The target is a STAS domain-containing protein from an unclassified Novosphingobium.

Target sequence: MSIVVESEIVRLVGACPVEDAEPLLLALQDDPQRVVDVSAMEGAHFAVLQLLALFARRIEGDFADPLLQRLSFAAPQPPAL

Starting minibinder: MSLAERYYEVNLNMFRVLREENGISPSAEEALKRFLDEVLKNLNLSEEEFERIIREKFRELVREFPGLSEVFYDFFIFAKLFYRAVKRQ

Folding the sequences together gives this model.
Amino acid sequence: MSIVVESEIVRLVGACPVEDAEPLLLALQDDPQRVVDVSAMEGAHFAVLQLLALFARRIEGDFADPLLQRLSFAAPQPPAL
Amino acid sequence: MSLAERYYEVNLNMFRVLREENGISPSAEEALKRFLDEVLKNLNLSEEEFERIIREKFRELVREFPGLSEVFYDFFIFAKLFYRAVKRQ
């Protein structure tokens, strides 16, 4: 299990393969204010990182790899709350 | 910024990070821009027609830059996901 969706948070866990991209998209479209917790994420397919950059308004936790952080942060930042 | 503009900017910025990390030629970035433009101008098509066109454009990218096939495949995969995201809205 690589993705856990809760009412106010979605947790990315372990390896997050491309199959996690669609559930992540649905979770963020269902509640755009949902926080994405990356603290347990050890790796991610590029599509998952693209979703974080495009749709995640708030990411919590430390990335395991600085490159994952750089890719997830590559977008223009969304408006502050 | 519209969703289309965000899609373009996000993917371009992510590619620039990859270029910096891997020493990828600036000409590959120009090719990616053309691919992203094709994605955005074909969003009104059916999913089958969209995928057929975008797969053809992906194959063109790989022929021009064979060493970047895995990178460009990721952008192709995300283009299909983005299409679905647009249609769900």

All structures and binding outcomes here are computed, and none has been measured.

Trial 1 makes Y7L and V17L in the binder's first helix, where Tyr7 grazes target Leu54 and Val17 rests on target Arg70 and Leu71. In silico, the pair should lower affinity sharply. Leu17 adds target Leu67, but binder Asn13 and Val10 lose target Ala74 and Ala75, so the extra bulk may shift the helix.

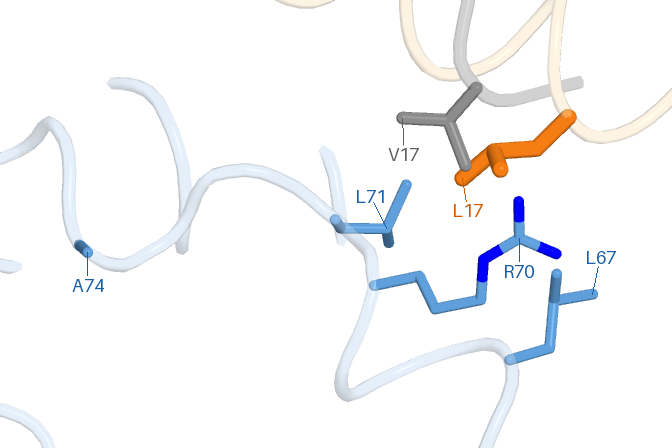
V17L near target Leu67, Arg70, Leu71 and Ala74, with the old side chain gray, the new one orange and target residues blue. These views use one predicted model apiece and draw its polar contacts as dashes; the description keeps to bonds found in a majority of the models.

Trial 2 tries M14L and L18H. Both original residues touch target Phe46 and Leu71, and Met14 also reaches target Leu49, Gln50 and Ala74. The variant is predicted to bind far more loosely. Leu14 misses target Leu49 and Ala74, and His18 finds no stable contact, probably leaving this greasy patch poorly covered.

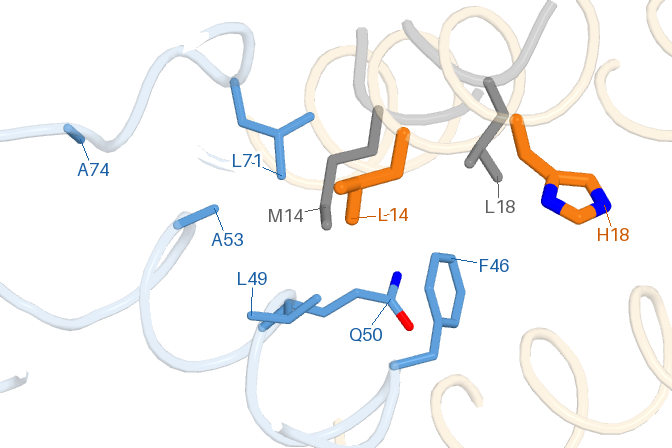
M14L and L18H near target Phe46, Leu49, Gln50 and Leu71.

Trial 3 combines L18Q, facing the same patch, with E20K, at a salt bridge to target Arg70. Modelling suggests the binder loses affinity. Gln18 keeps only target Phe46, and the bridge disappears. Lost hydrophobic packing and a positive charge near arginine could both contribute.

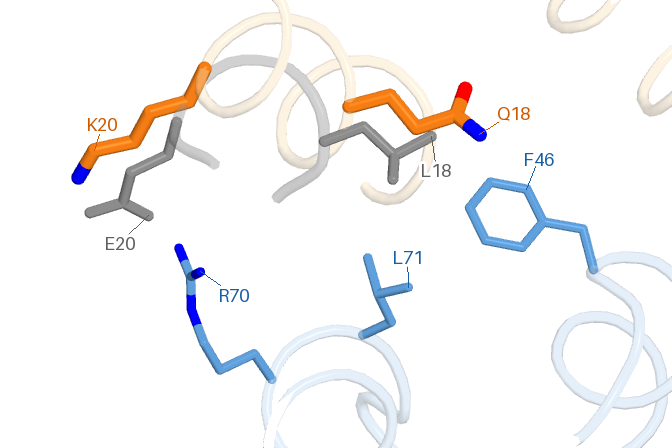
L18Q and E20K near target Phe46, Arg70 and Leu71.

Trial 4 puts F75L, I77V and F82Y in the fourth helix. Phe75 meets target Phe46, Ile77 brushes target Val18, and Phe82 meets target Leu54. Computed affinity slips. Val77 and Tyr82 behave like their predecessors, but Leu75 loses its partner and binder Leu81 leaves target Leu25 and Leu51. The missing ring at 75 is a plausible cause.

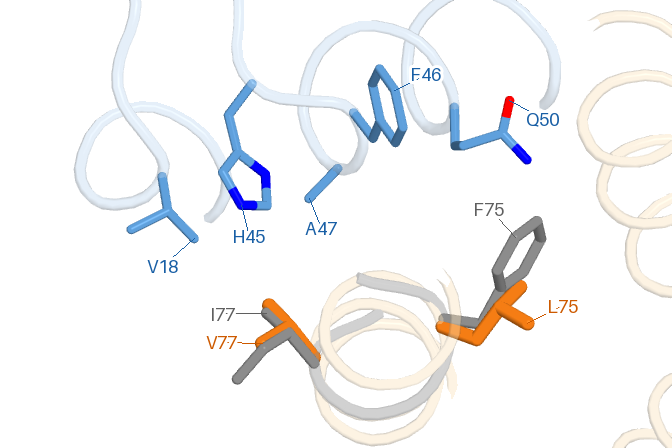
F75L and I77V near target Val18 and Phe46.

Trial 5 makes E9Y, L18F and E20R, at residues contacting target Pro76, Phe46 with Leu71, and Arg70, respectively. The variant is expected to engage less strongly than the template, the best design so far and still the starting sequence. Tyr9 moves to target Pro78 and Pro79, Phe18 loses target Leu71, and Arg20 has no partner. These losses apparently outweigh new hydrogen bonds from binder Asp74.

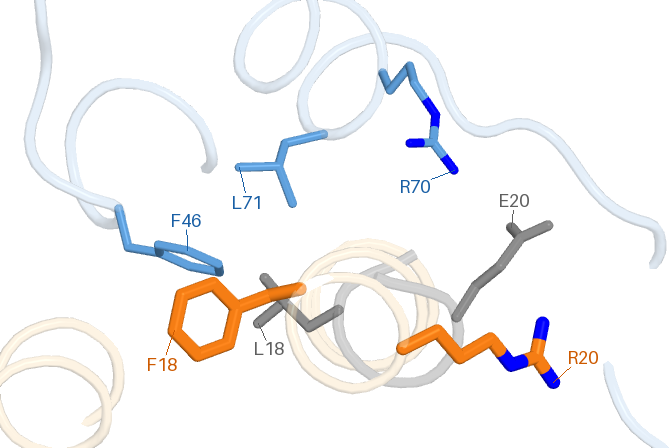
L18F and E20R near target Phe46, Arg70 and Leu71.

Trial 6 tries A85S and R88K. Ala85 nestles against target Leu25 and Phe55 and hydrogen-bonds through its backbone to target Gln29, while Arg88 engages target Glu22, Leu26 and Gln29. The pair weakens predicted binding. Ser85 keeps alanine's contacts, but Lys88 merely leans on target Gln29, suggesting that arginine's salt bridge and hydrogen bond matter.

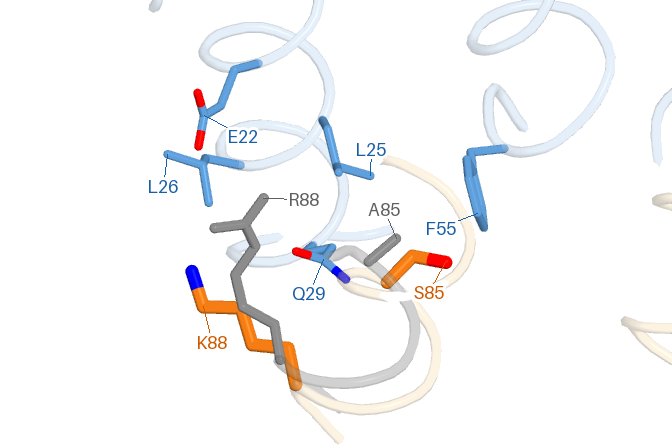
A85S and R88K near target Glu22, Leu25, Gln29 and Phe55.

Trial 7 pairs Y73H, which has no steady partner to begin with, and F75Y, against target Phe46. In silico, these substitutions should raise affinity. His73 stays out of contact, Tyr75 keeps the aromatic packing, and binder Asp74 gains a hydrogen bond to target His45. That bond may help, though neither substitution can be credited alone. Both enter the template.

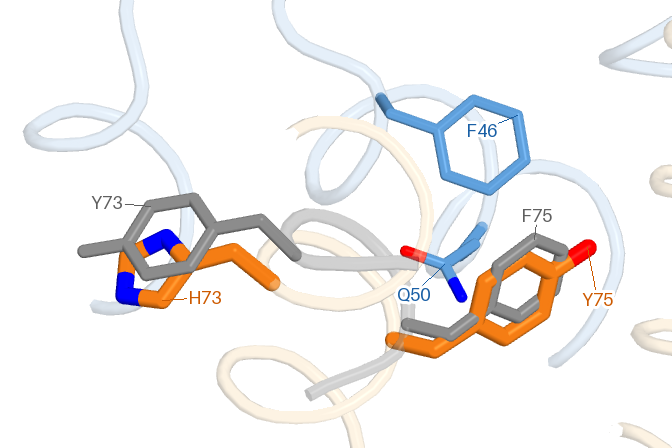
F75Y and Y73H, shown with target Phe46 and Gln50.

Trial 8 makes V10M and I54L. Val10 touches target Ala53 and Leu54, while binder Ile54, in the third helix, makes no lasting contact. The variant is predicted to bind more tightly. Met10 adds target Gln50, Ala74 and Ala75, so its long, flexible chain probably fills space valine leaves open. Binder Leu54 remains off the interface but could act indirectly. Both are carried forward.

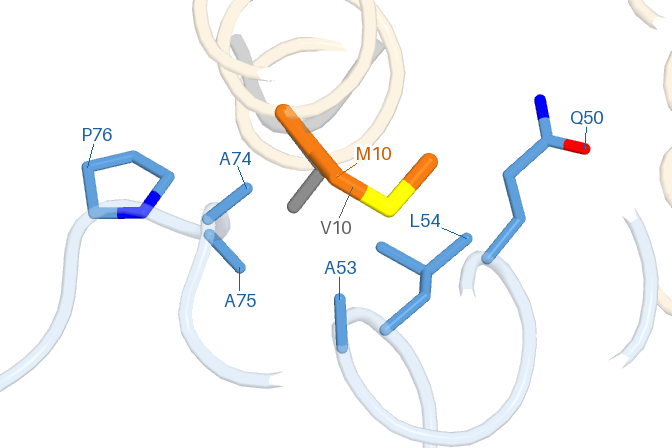
V10M near target Gln50, Ala53, Leu54, Ala74 and Ala75.

Trial 9 combines Y7L, E21N and A85I. Tyr7 now rests on target Leu54, Glu21 pairs with target Arg70, and Ala85 faces target Leu25 and Phe55. Modelling suggests a large loss of affinity. No reliable pose emerges, so contacts cannot explain it, though crowding by isoleucine is one possibility.

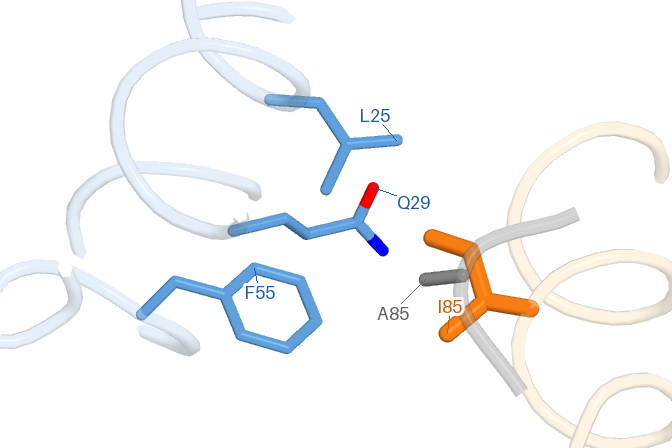
A85I with target Leu25, Gln29 and Phe55.

Trial 10 makes N13A, F58L and R84K. Asn13 hydrogen-bonds to the backbone of target Ala74, Phe58 has no steady partner, and Arg84 forms a salt bridge with target Glu22. Computed affinity climbs. Ala13 lies against target Ala74 and Ala75, Lys84 keeps the bridge, and Leu58 remains out of contact. Small, helix-favoring alanine may seat the first helix better, although its effect is not isolated. All three join the template.

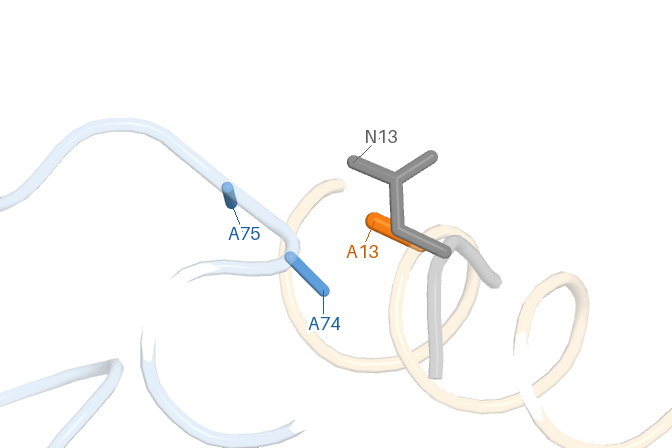
N13A near target Ala74 and Ala75.

Trial 11 tries R6M, Y75M and F78E. Arg6 hydrogen-bonds to the backbone of target Leu54, Tyr75 meets target Phe46, and Phe78 covers target Ala47, Gln50, Leu51 and Leu54. The variant is expected to engage far less strongly than the template. Both methionines make only glancing contact, and Glu78 loses both target leucines. Placing a charge in this largely nonpolar site is probably costly.

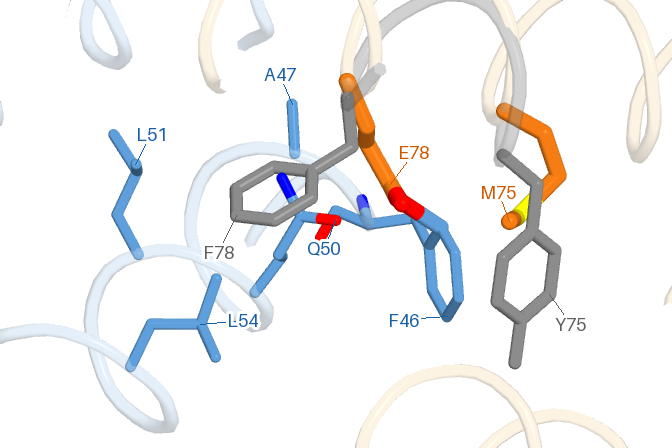
F78E and Y75M near target Phe46, Gln50, Leu51 and Leu54.

Trial 12 makes E21A and D74E. Glu21 touches target Leu67 and pairs with target Arg70, while Asp74 hydrogen-bonds to target His45. The substitutions weaken predicted binding. Ala21 reaches neither partner, and Glu74 touches target Phe46 without the hydrogen bond, suggesting that length matters there even when charge is conserved.

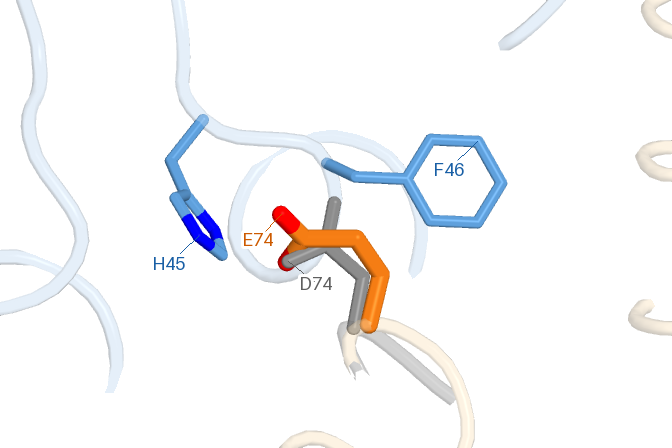
D74E near target His45 and Phe46.

Trial 13 combines E20L, L81Q and A85L, at residues facing target Arg70, Glu22, and Leu25 with Phe55, respectively. In silico, affinity should fall steeply. The binder cannot be placed with confidence, so removal of a salt bridge and crowding at 85 are only guesses at the cause.

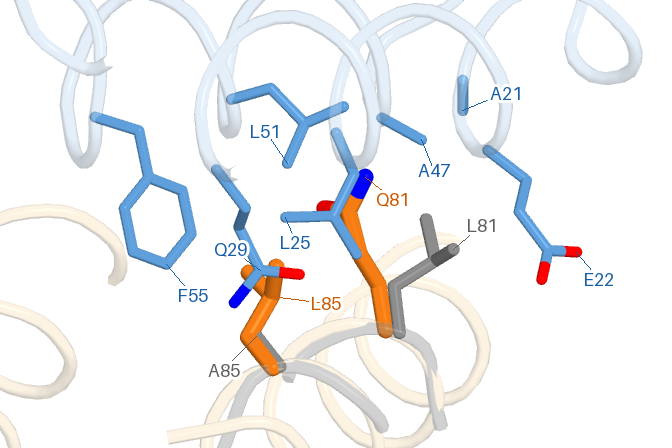
A85L and L81Q laid onto the earlier design's pose, near target Glu22, Leu25 and Phe55.

Trial 14 tries R6L, M10F and Y75L. Arg6 holds target Leu54 and Pro78, Met10 spans target Gln50, Ala53, Leu54 and Ala75, and Tyr75 meets target Phe46. Predicted binding is much looser. Leu75 keeps its contact, but Leu6 loses the backbone hydrogen bond and Phe10 shifts toward target Leu49, Leu71 and Phe73. Binder Ala13 loses its packing too, so the rigid ring may displace the helix.

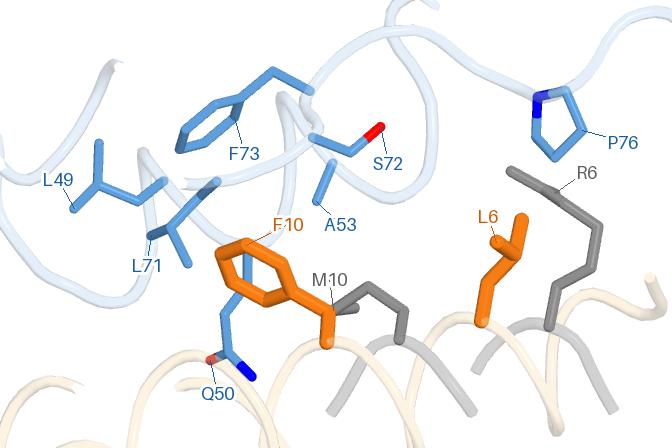
M10F and R6L near target Leu49, Ala53, Phe73 and Pro76.

Trial 15 makes R6M, A85P and Q89M. Arg6 bonds to target Leu54, Ala85 bonds to target Gln29, and the terminal Gln89 skims that same glutamine. Modelling suggests the binder loses much of its affinity. Met6 retains only target Pro78, Pro85 only target Leu25, and Met89 nothing steady. Both hydrogen bonds are gone, and proline probably distorts the helix.

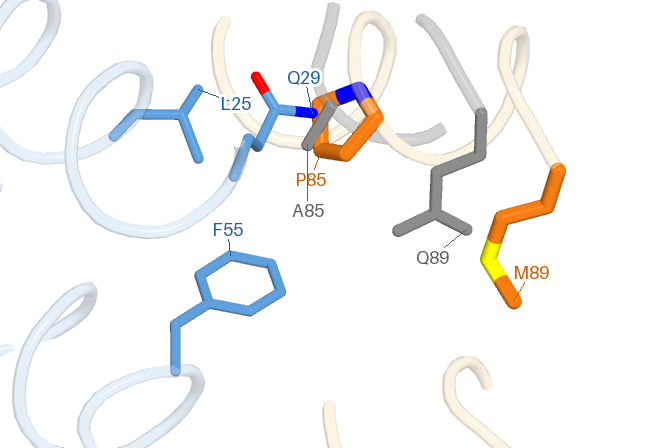
A85P and Q89M near target Leu25, Gln29 and Phe55.

Trial 16 pairs L3F, against target Leu54 and Phe55, with M14F, against target Phe46, Leu49, Gln50 and Leu71. Computed affinity drops sharply. Both rings keep those partners, and Phe14 adds target Ala53. However, binder Ala13 loses target Ala75 and binder Leu18 loses target Leu71, as though the added bulk props neighbors away.

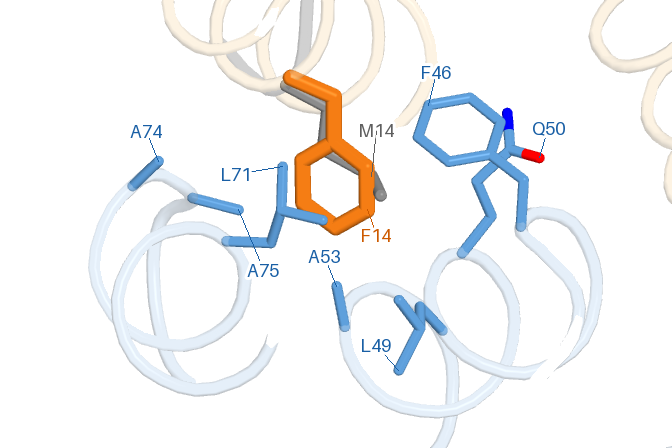
M14F near target Phe46, Leu49, Ala53 and Leu71.

Trial 17 makes V17L, against target Arg70 and Leu71, and Y75F, against target Phe46. The variant is expected to engage far less strongly than the template. Both positions keep their partners, but binder Ala13 and Leu18 lose packing, and binder Asp74 loses its bond to target His45. This echoes trials 1 and 7, hinting that Leu17 unsettles its helix and Tyr75 supports the neighboring bond.

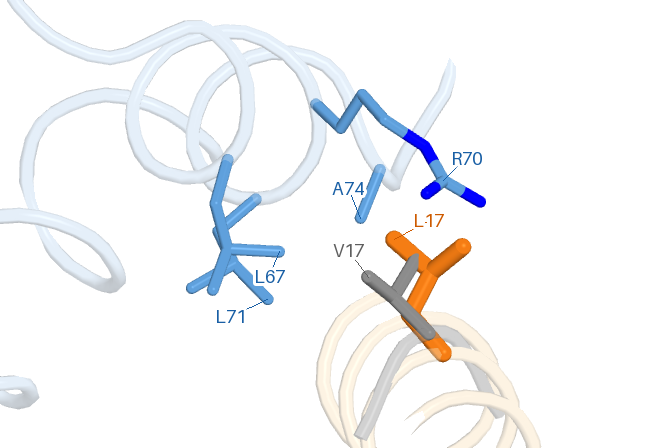
V17L near target Leu67, Arg70, Leu71 and Ala74.

Trial 18 tries L81F, beside target Glu22, and A85T, facing target Leu25, Gln29 and Phe55. The pair weakens predicted binding. Phe81 adds target Ala21, but Thr85 only grazes its partners and binder Lys84 loses its salt bridge. The larger side chains may push this end of the helix outward.

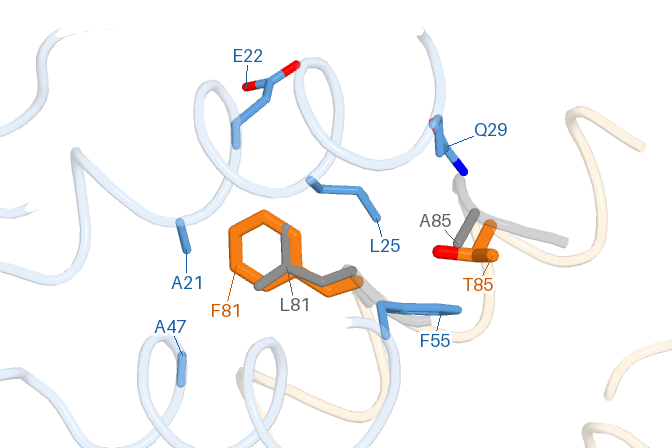
L81F and A85T near target Ala21, Glu22, Leu25 and Phe55.

The best design overall is the template from trial 10, carrying V10M, N13A, I54L, F58L, Y73H, F75Y and R84K. It is predicted to bind far better than the start, with a confidently modelled interface.

Final sequence: MSLAERYYEMNLAMFRVLREENGISPSAEEALKRFLDEVLKNLNLSEEEFERILREKLRELVREFPGLSEVFHDYFIFAKLFYKAVKRQ

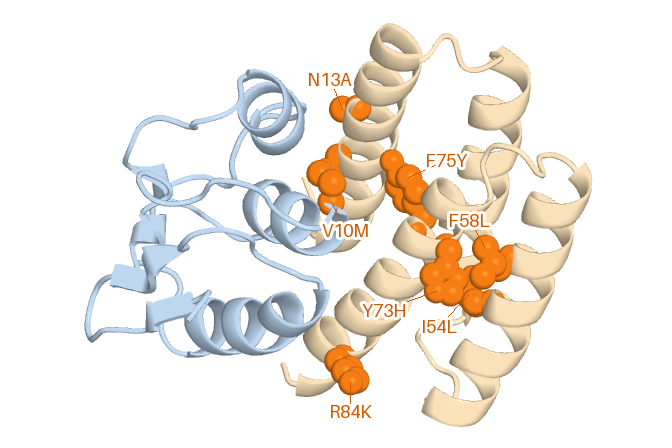
The final complex, with the target pale blue, the binder pale orange and side chains that differ from the start as orange spheres.

Against this target, the predictions favor a closely fitted hydrophobic face on the binder's first and fourth helices. Substitutions always come in groups here, so individual preferences are inferences. The face uses flexible methionines at 10 and 14, leucines at 3 and 18, Tyr75 against target Phe46, and Phe78 over target Leu51 and Leu54. Small side chains suit positions 13, 17 and especially 85, where every variant replacing alanine fares worse.

Around that face, the predictions favor Arg6 bonding to the target backbone, Glu20 and Glu21 pairing with target Arg70, Asp74 reaching target His45, and Lys84 and Arg88 meeting target Glu22. They disfavor rings at 10 and 14, extra bulk at 17 and 85, proline at 85, polar replacements at 18 and 78, and removal or reversal of the charges facing target Arg70.